Biochemist: The target is a TF-B3 domain-containing protein from Solanum.

Target sequence: MTTHSAHVQGHQMIKKTVTQFERSTKLLVLPFAIALEYVFRHLMKEMVQLVEKGNILCVQLWDVTDDNNHKNYENTYVVKMEPCEDYAIYCDDLFENCELSYGDEIEIYWDSNTNNFKFKLIN

Starting nanobody, numbered sequentially: QVQLQESGGGSVQAGGSLKLSCAASGRTEGIRYIGWFRQAPGQDREFVATIDSGGKADYADSVKGRFTISRDNAKNTGYLQMNSLKPEDTAVYYCAAIQLAIDDDSYFYFYWGQGTQVTVSS

Co-folded model of the target and the binder:
Amino acid sequence: MTTHSAHVQGHQMIKKTVTQFERSTKLLVLPFAIALEYVFRHLMKEMVQLVEKGNILCVQLWDVTDDNNHKNYENTYVVKMEPCEDYAIYCDDLFENCELSYGDEIEIYWDSNTNNFKFKLIN
Amino acid sequence: QVQLQESGGGSVQAGGSLKLSCAASGRTEGIRYIGWFRQAPGQDREFVATIDSGGKADYADSVKGRFTISRDNAKNTGYLQMNSLKPEDTAVYYCAAIQLAIDDDSYFYFYWGQGTQVTVSS
């Protein structure tokens, strides 16, 4: 599983390649360090505590791949992958509507101005 | 909480077959996915196969056509039938499960089994 970070236009970008496991389960895995630095530091403390205890955090995700056709997925959840320390974004609708396949390269970031995830399919 | 117990590992000659089992026990309601991963010495765990609660299976390219995953929801048990085994299939095989509900009492848990050794000799 390949996940790394980059900064684009003042946002901390999570770059990753979709794995077969992720496609099969509709998860985008966030290694612990990435979840902490790129997502949790931008969330309210109460929300971070909730998901760290194993509860599901409901959020929104916007697919901004096409600048002229942004799509919102309200049924998006941040989950802890217990018993390991990693986290994931679970979003069935994203995988279906984008036809994501393993090997696809994507960018994800938390947008603190709109309080949601932004997602971009690179190829 | 859920505990996963693998069985069925062992040694076999190249071209042979093995069938692995993964029995889930404990609070098993909501097991949405059962999967298999494997780990050869000095390598990261590698995805092998998953099956969802409705029976939809997915496979790594390296095993497609040779391995078949199945599950018995009544027994909370997953199976991996491994045919046409090759020496490169040698690894510790780990069962995994995802237990989730997205409703009033939403939860998400990911579990690993202890692993079972599969050795395929030339």

Every structure and binding effect discussed here is computed, not measured.

What does S53D do in the nanobody's CDR2?

Structural biologist: It underperforms the starting design in silico. Ser53 has no lasting contact with the target, yet with the charged aspartate the complex cannot be placed reliably. The contacts do not explain why.

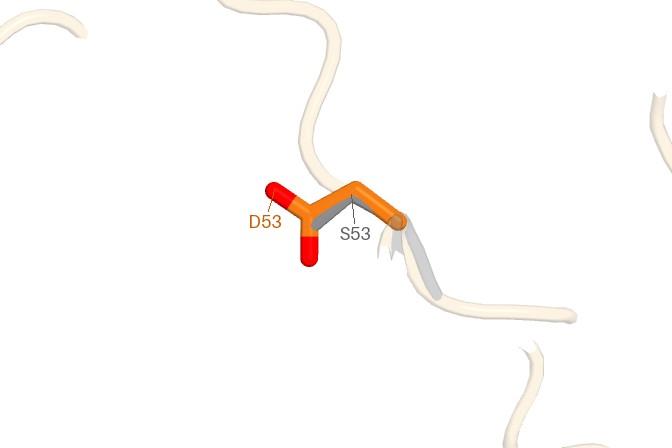
S53D laid onto the earlier design's pose, with the old side chain gray and the new one orange; target residues would be blue, but none is close enough to draw. The close-ups each come from a single predicted structure, whose polar contacts are dashed; the discussion ignores those that don't recur across predictions.

Biochemist: And F110I, in CDR3?

Structural biologist: It is expected to reduce affinity. The binder's Phe110 rests against the target's Phe21 and Met81, and its backbone hydrogen-bonds to that of Glu82. Isoleucine gives an uncertain pose, perhaps because it lacks the broad, flat face of a ring.

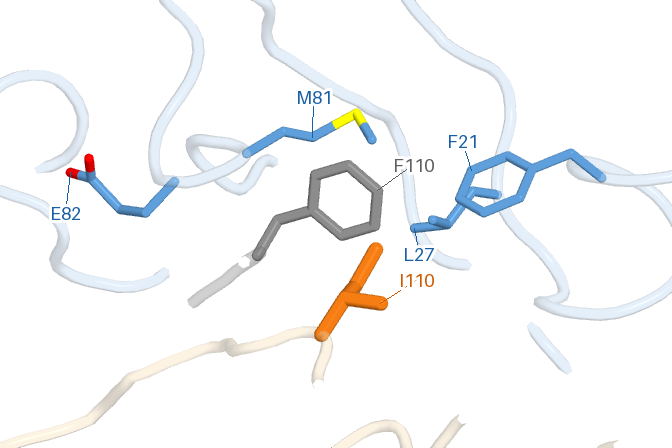
F110I with the target's Phe21, Leu27, Met81 and Glu82.

Biochemist: What about A101G in the same loop?

Structural biologist: That variant scores below the incumbent, still the starting design. Ala101 only grazes the target's Ile56, and with glycine no clear binding mode emerges. So little contact hardly accounts for that, though glycine may loosen the loop here.

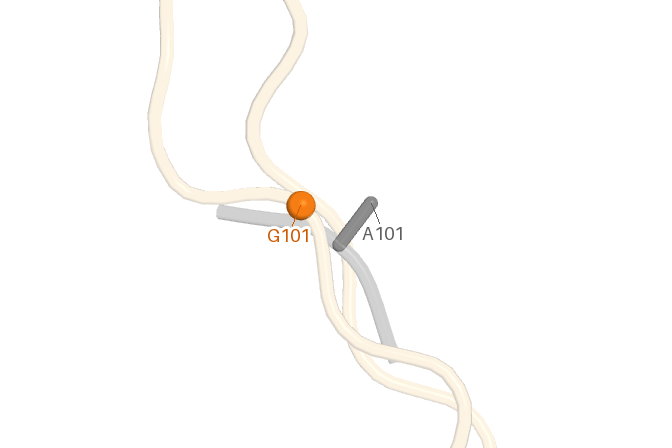
A101G, with no target residue near enough to draw.

Biochemist: How does I102Y fare, one residue along?

Structural biologist: It is expected to be a weaker binder. Ile102 lies against two target strand residues, Tyr77 and Tyr90, and its replacement leaves the pose in doubt. A compact aliphatic group may fit beside those rings better than a third tyrosine.

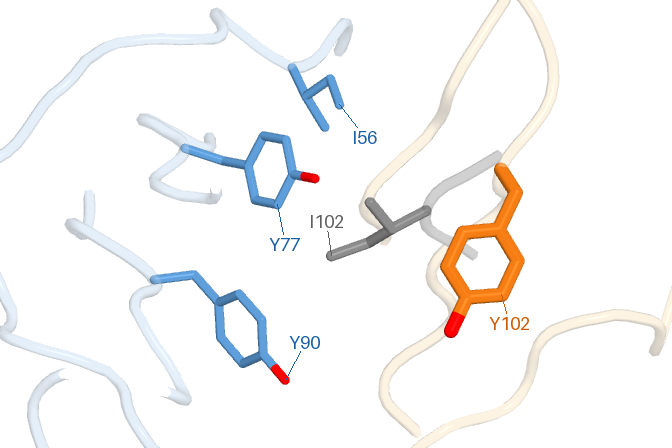
I102Y with the target's Ile56, Tyr77 and Tyr90.

Biochemist: What happens with F108N, also in CDR3?

Structural biologist: It scores far below the incumbent. Phe108 sits among the target's Leu27, Ile56, Val79 and Met81, all hydrophobic. Asparagine, which yields no dependable pose, is small and polar, so it would probably leave that patch poorly covered and find few hydrogen-bond partners.

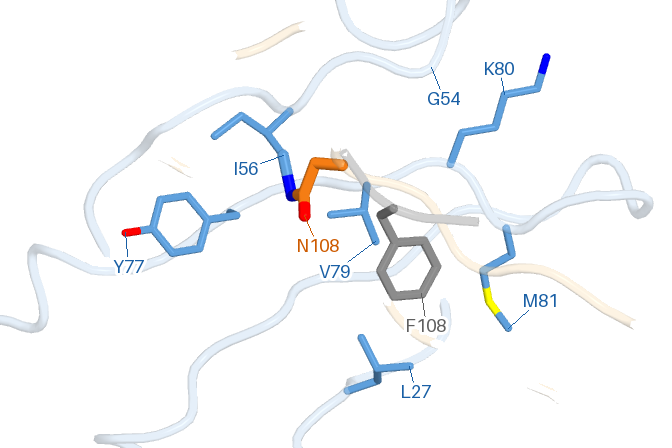
F108N amid target residues including Leu27, Ile56, Val79 and Met81.

Biochemist: And the CDR3 pair Y107V/F108S?

Structural biologist: The pair underperforms heavily in silico. Tyr107 only brushes the target's Ile56, whereas Phe108 covers the hydrophobic patch, and the variant's placement is unresolved. Losing the phenylalanine is the likelier cause given F108N, but the two changes are not separated.

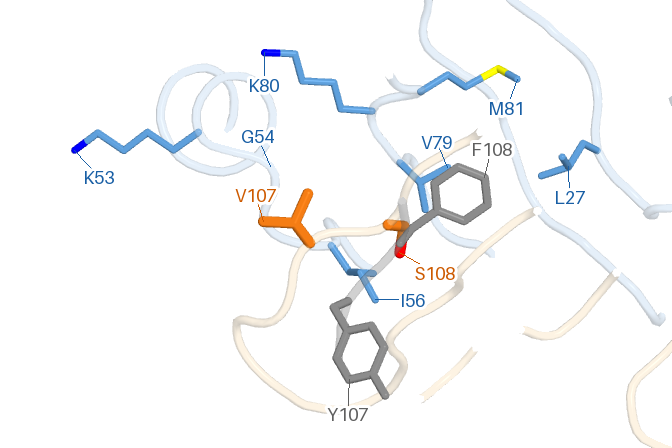
Y107V/F108S with target residues including Leu27, Ile56, Val79 and Met81.

Biochemist: Back at position 102, what does I102E give?

Structural biologist: A variant that scores below the incumbent. The isoleucine's contacts with the target's Tyr77 and Tyr90 give way to an uncertain pose. Glutamate is costly to shield from water, and with tyrosine also disfavored, the site seems to prefer a modest nonpolar side chain.

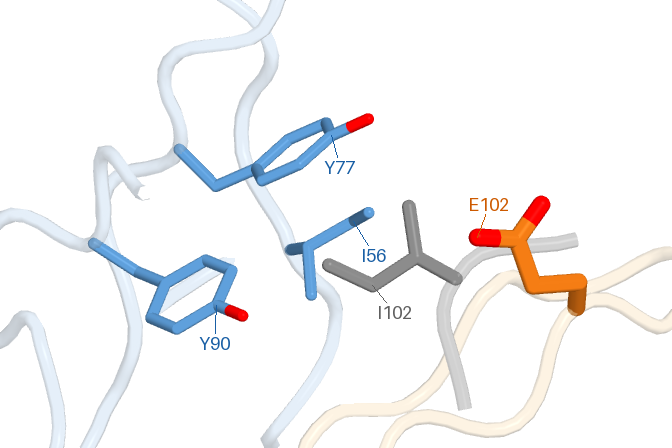
I102E with the target's Ile56, Tyr77 and Tyr90.

Biochemist: How about I98L/F108E, both in CDR3?

Structural biologist: Together they are expected to reduce affinity sharply. Ile98 leans on Thr25 in a target helix, and leucine keeps its size while altering its branching. Glutamate replaces the ring on the hydrophobic patch with a charge. No convincing pose results, and I suspect the glutamate, although leucine's share is unknown.

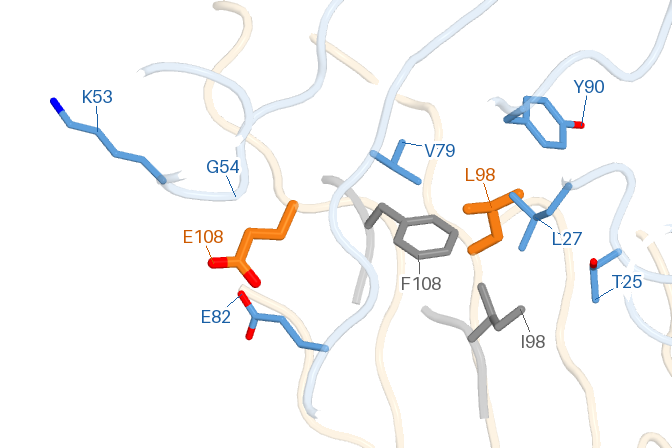
I98L/F108E with target residues including Thr25, Leu27, Val79 and Tyr90.

Biochemist: Moving to CDR1, what of Y33K?

Structural biologist: It underperforms in silico. Tyr33 also lies against the target's Thr25, and with lysine the docking is unclear. A flexible, charged chain may cover the threonine less well than a rigid ring does.

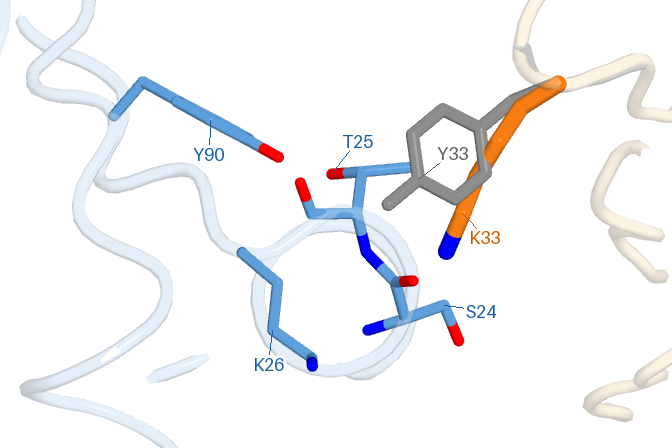
Y33K laid onto the earlier design's pose, beside the target's Ser24, Thr25, Lys26 and Tyr90.

Biochemist: And S106T, in CDR3?

Structural biologist: The prediction is a weaker binder. Ser106 touches the target's Ile56, while the threonine variant has no trustworthy pose. The extra methyl could crowd that contact or restrict the loop's backbone.

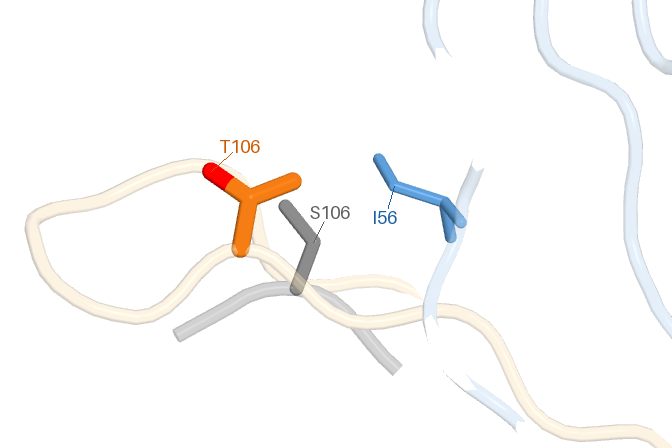
S106T beside the target's Ile56.

Biochemist: What does D58E/Y107F do, spanning CDR2 and CDR3?

Structural biologist: It scores below the incumbent. Asp58 nestles against the target's Ser24 and hydrogen-bonds to it, while Tyr107 merely skims Ile56. The new arrangement is uncertain. Glutamate may overshoot the serine, but losing the tyrosine's hydroxyl could also matter.

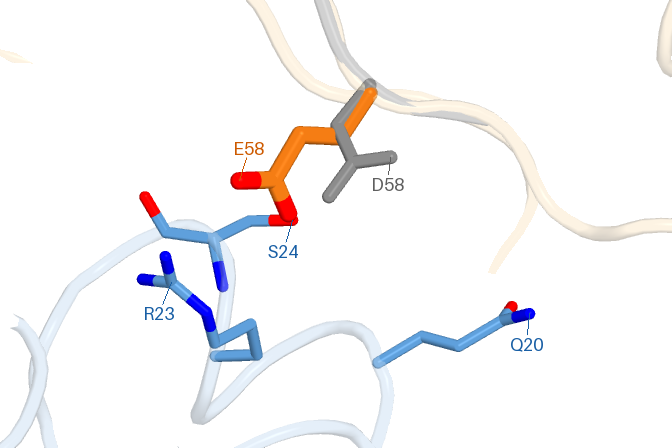
D58E laid onto the earlier design's pose, near the target's Gln20, Arg23 and Ser24.

Biochemist: Returning to CDR3, how does F110M compare?

Structural biologist: Methionine is expected to reduce affinity. The phenylalanine's contacts with the target's Phe21, Met81 and Glu82 cannot be confirmed for it, since the pose is unreliable. Both isoleucine and methionine are hydrophobic, so the aromatic shape itself appears to count.

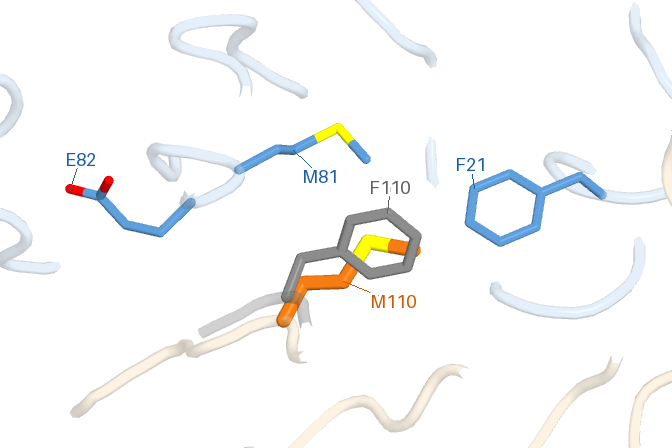
F110M with the target's Phe21, Met81 and Glu82.

Biochemist: And its neighbor, Y109H?

Structural biologist: That variant outperforms the starting design in silico and becomes the incumbent. Tyr109 has only a glancing contact with the target's Glu82, and His109 holds no consistent contact at all. A smaller ring might sit more easily near the glutamate, but the contacts do not explain the gain.

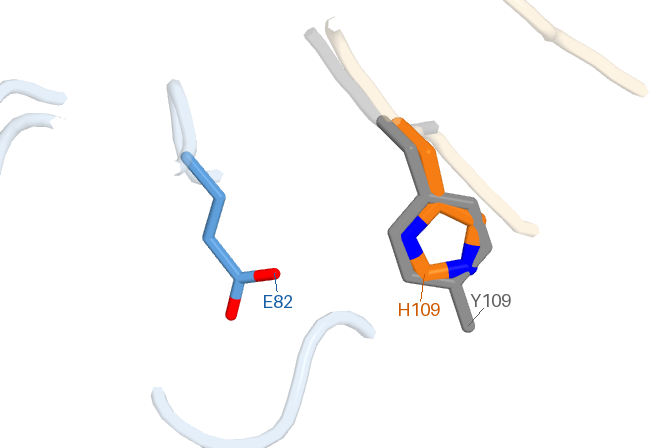
Y109H near the target's Glu82.

Biochemist: On that background, what about Y59E/D103G, in CDR2 and CDR3?

Structural biologist: It is expected to be a much stronger binder, and both changes carry forward. Residue 59 hydrogen-bonds through its backbone to the target's Gln20 before and after, and neither aspartate nor glycine at 103 keeps hold of the target. What is new is that the binder's Asp58 now touches Gln20 and hydrogen-bonds to it. That suggests an indirect improvement in fit against the helix, which cannot be credited to either change alone.

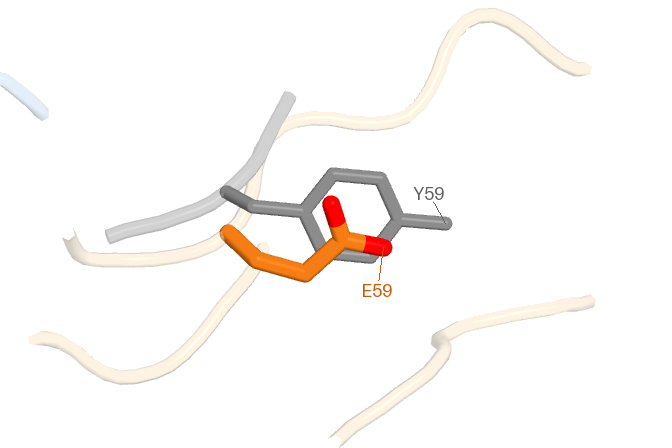
Y59E, with no target residue close enough to be shown.

Biochemist: What follows from D58N/I102Y, in the same two loops?

Structural biologist: It scores far below the new incumbent. Asp58 hydrogen-bonds to the target's Gln20 and Ser24, whereas Asn58 just rests on Ser24, and Glu59 loses its backbone bond to Gln20. Residue 102 shifts from the target's Tyr77 to Ile56. Phe108 loses Ile56 and gains a backbone bond to Gly54. The lost bonds to the helix plausibly hurt, but I102Y is already unfavorable alone in the starting design, so the blame may be shared.

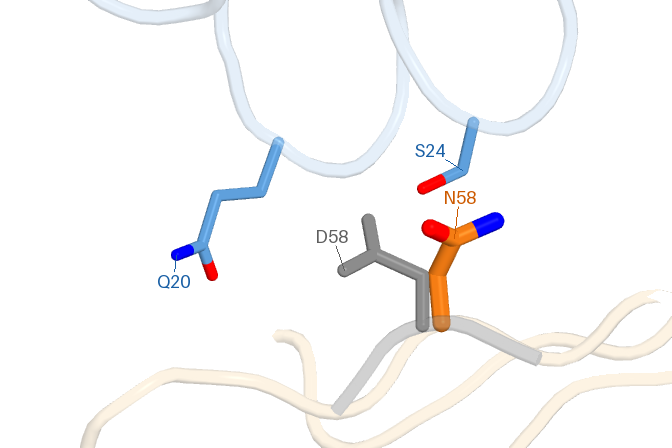
D58N with the target's Gln20 and Ser24.

Biochemist: And S106G, in CDR3?

Structural biologist: It is expected to enhance affinity, and it joins the incumbent. Ser106 by now scarcely reaches the target's Ile56, but Gly106 forms a backbone-to-backbone hydrogen bond with it. The binder's Phe108 gains a similar bond to Gly54, and His109 hydrogen-bonds to Glu82. In exchange, Thr50 loses a hydrogen bond to the target's Ser24, and Phe108 lets go of Ile56. Having no side chain probably lets the two backbones approach, which also fits the result for the bulkier threonine.

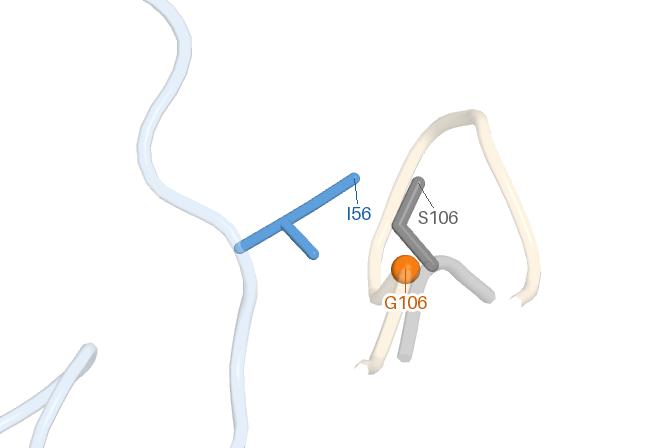
S106G beside the target's Ile56.

Biochemist: What does L100S do, earlier in that loop?

Structural biologist: It underperforms the incumbent by a wide margin in silico. Leu100 lies against the target's Tyr90, and with serine the pose becomes doubtful. A short, polar side chain presumably cannot cover that ring, and it may support the loop less well.

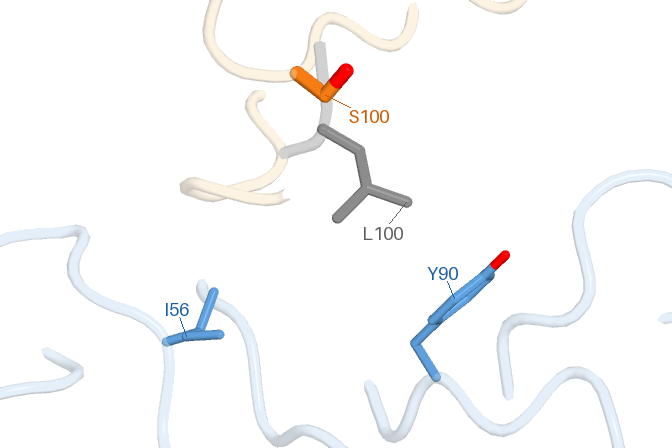
L100S with the target's Ile56 and Tyr90.

Biochemist: And F108V?

Structural biologist: It is expected to be a far weaker binder. In the incumbent, Phe108 contacts the target's Leu27, Val79, Lys80 and Met81, besides its backbone bond to Gly54. Valine gives no credible pose despite being nonpolar. Taken with asparagine, serine and glutamate, this suggests the patch needs a large hydrophobic surface.

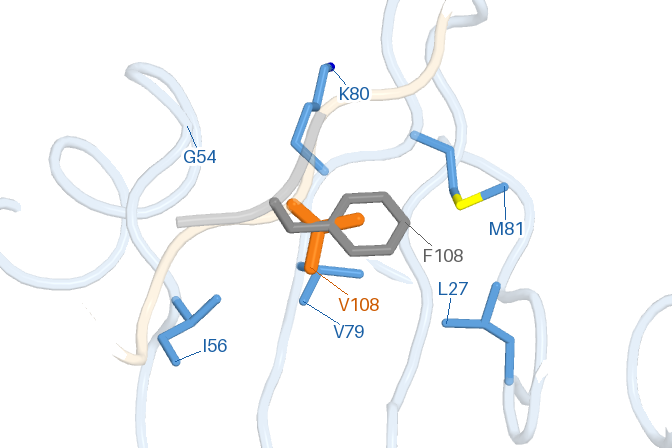
F108V laid onto the earlier design's pose, among target residues including Leu27, Gly54, Val79 and Met81.

Biochemist: Which design comes out best overall?

Structural biologist: The one carrying Y59E/D103G/S106G/Y109H. It scores far above the starting design, and its interface is predicted with confidence.

Final sequence: QVQLQESGGGSVQAGGSLKLSCAASGRTEGIRYIGWFRQAPGQDREFVATIDSGGKADEADSVKGRFTISRDNAKNTGYLQMNSLKPEDTAVYYCAAIQLAIGDDGYFHFYWGQGTQVTVSS

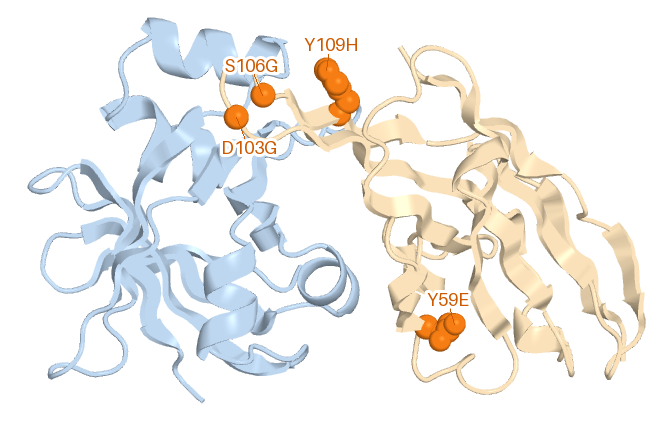
The whole final complex, with the target pale blue, the binder pale orange and the side chains that differ from the start as orange spheres.

Biochemist: So what does this target want from a binder?

Structural biologist: The predictions favor large nonpolar side chains from CDR3. The binder's Phe108 covers the target's Leu27, Val79 and Met81, and Phe110 meets Phe21 and Met81. The aliphatic Leu100 and Ile102 lie against the target's Tyr90 and Tyr77, respectively.

Along the target's helix, the models keep the binder's Tyr33 and Ile98 on Thr25, and the framework's Phe37 and Phe47 on Phe21, though those last two are never varied. The short, acidic Asp58 bonds to the target's Gln20 and Ser24, with Glu59's backbone also holding Gln20.

At the edges, they favor glycine at binder position 106, whose backbone pairs with the target's Ile56, histidine at 109 near Glu82, and Glu59 together with Gly103. They disfavor shrinking or charging position 108, removing the rings at 110 or 33, putting the polar residues tried at 100 or 102, and adding bulk at 106. Glycine is no general remedy, since it is disfavored at 101, and even a position away from the target can matter, as aspartate at 53 suggests.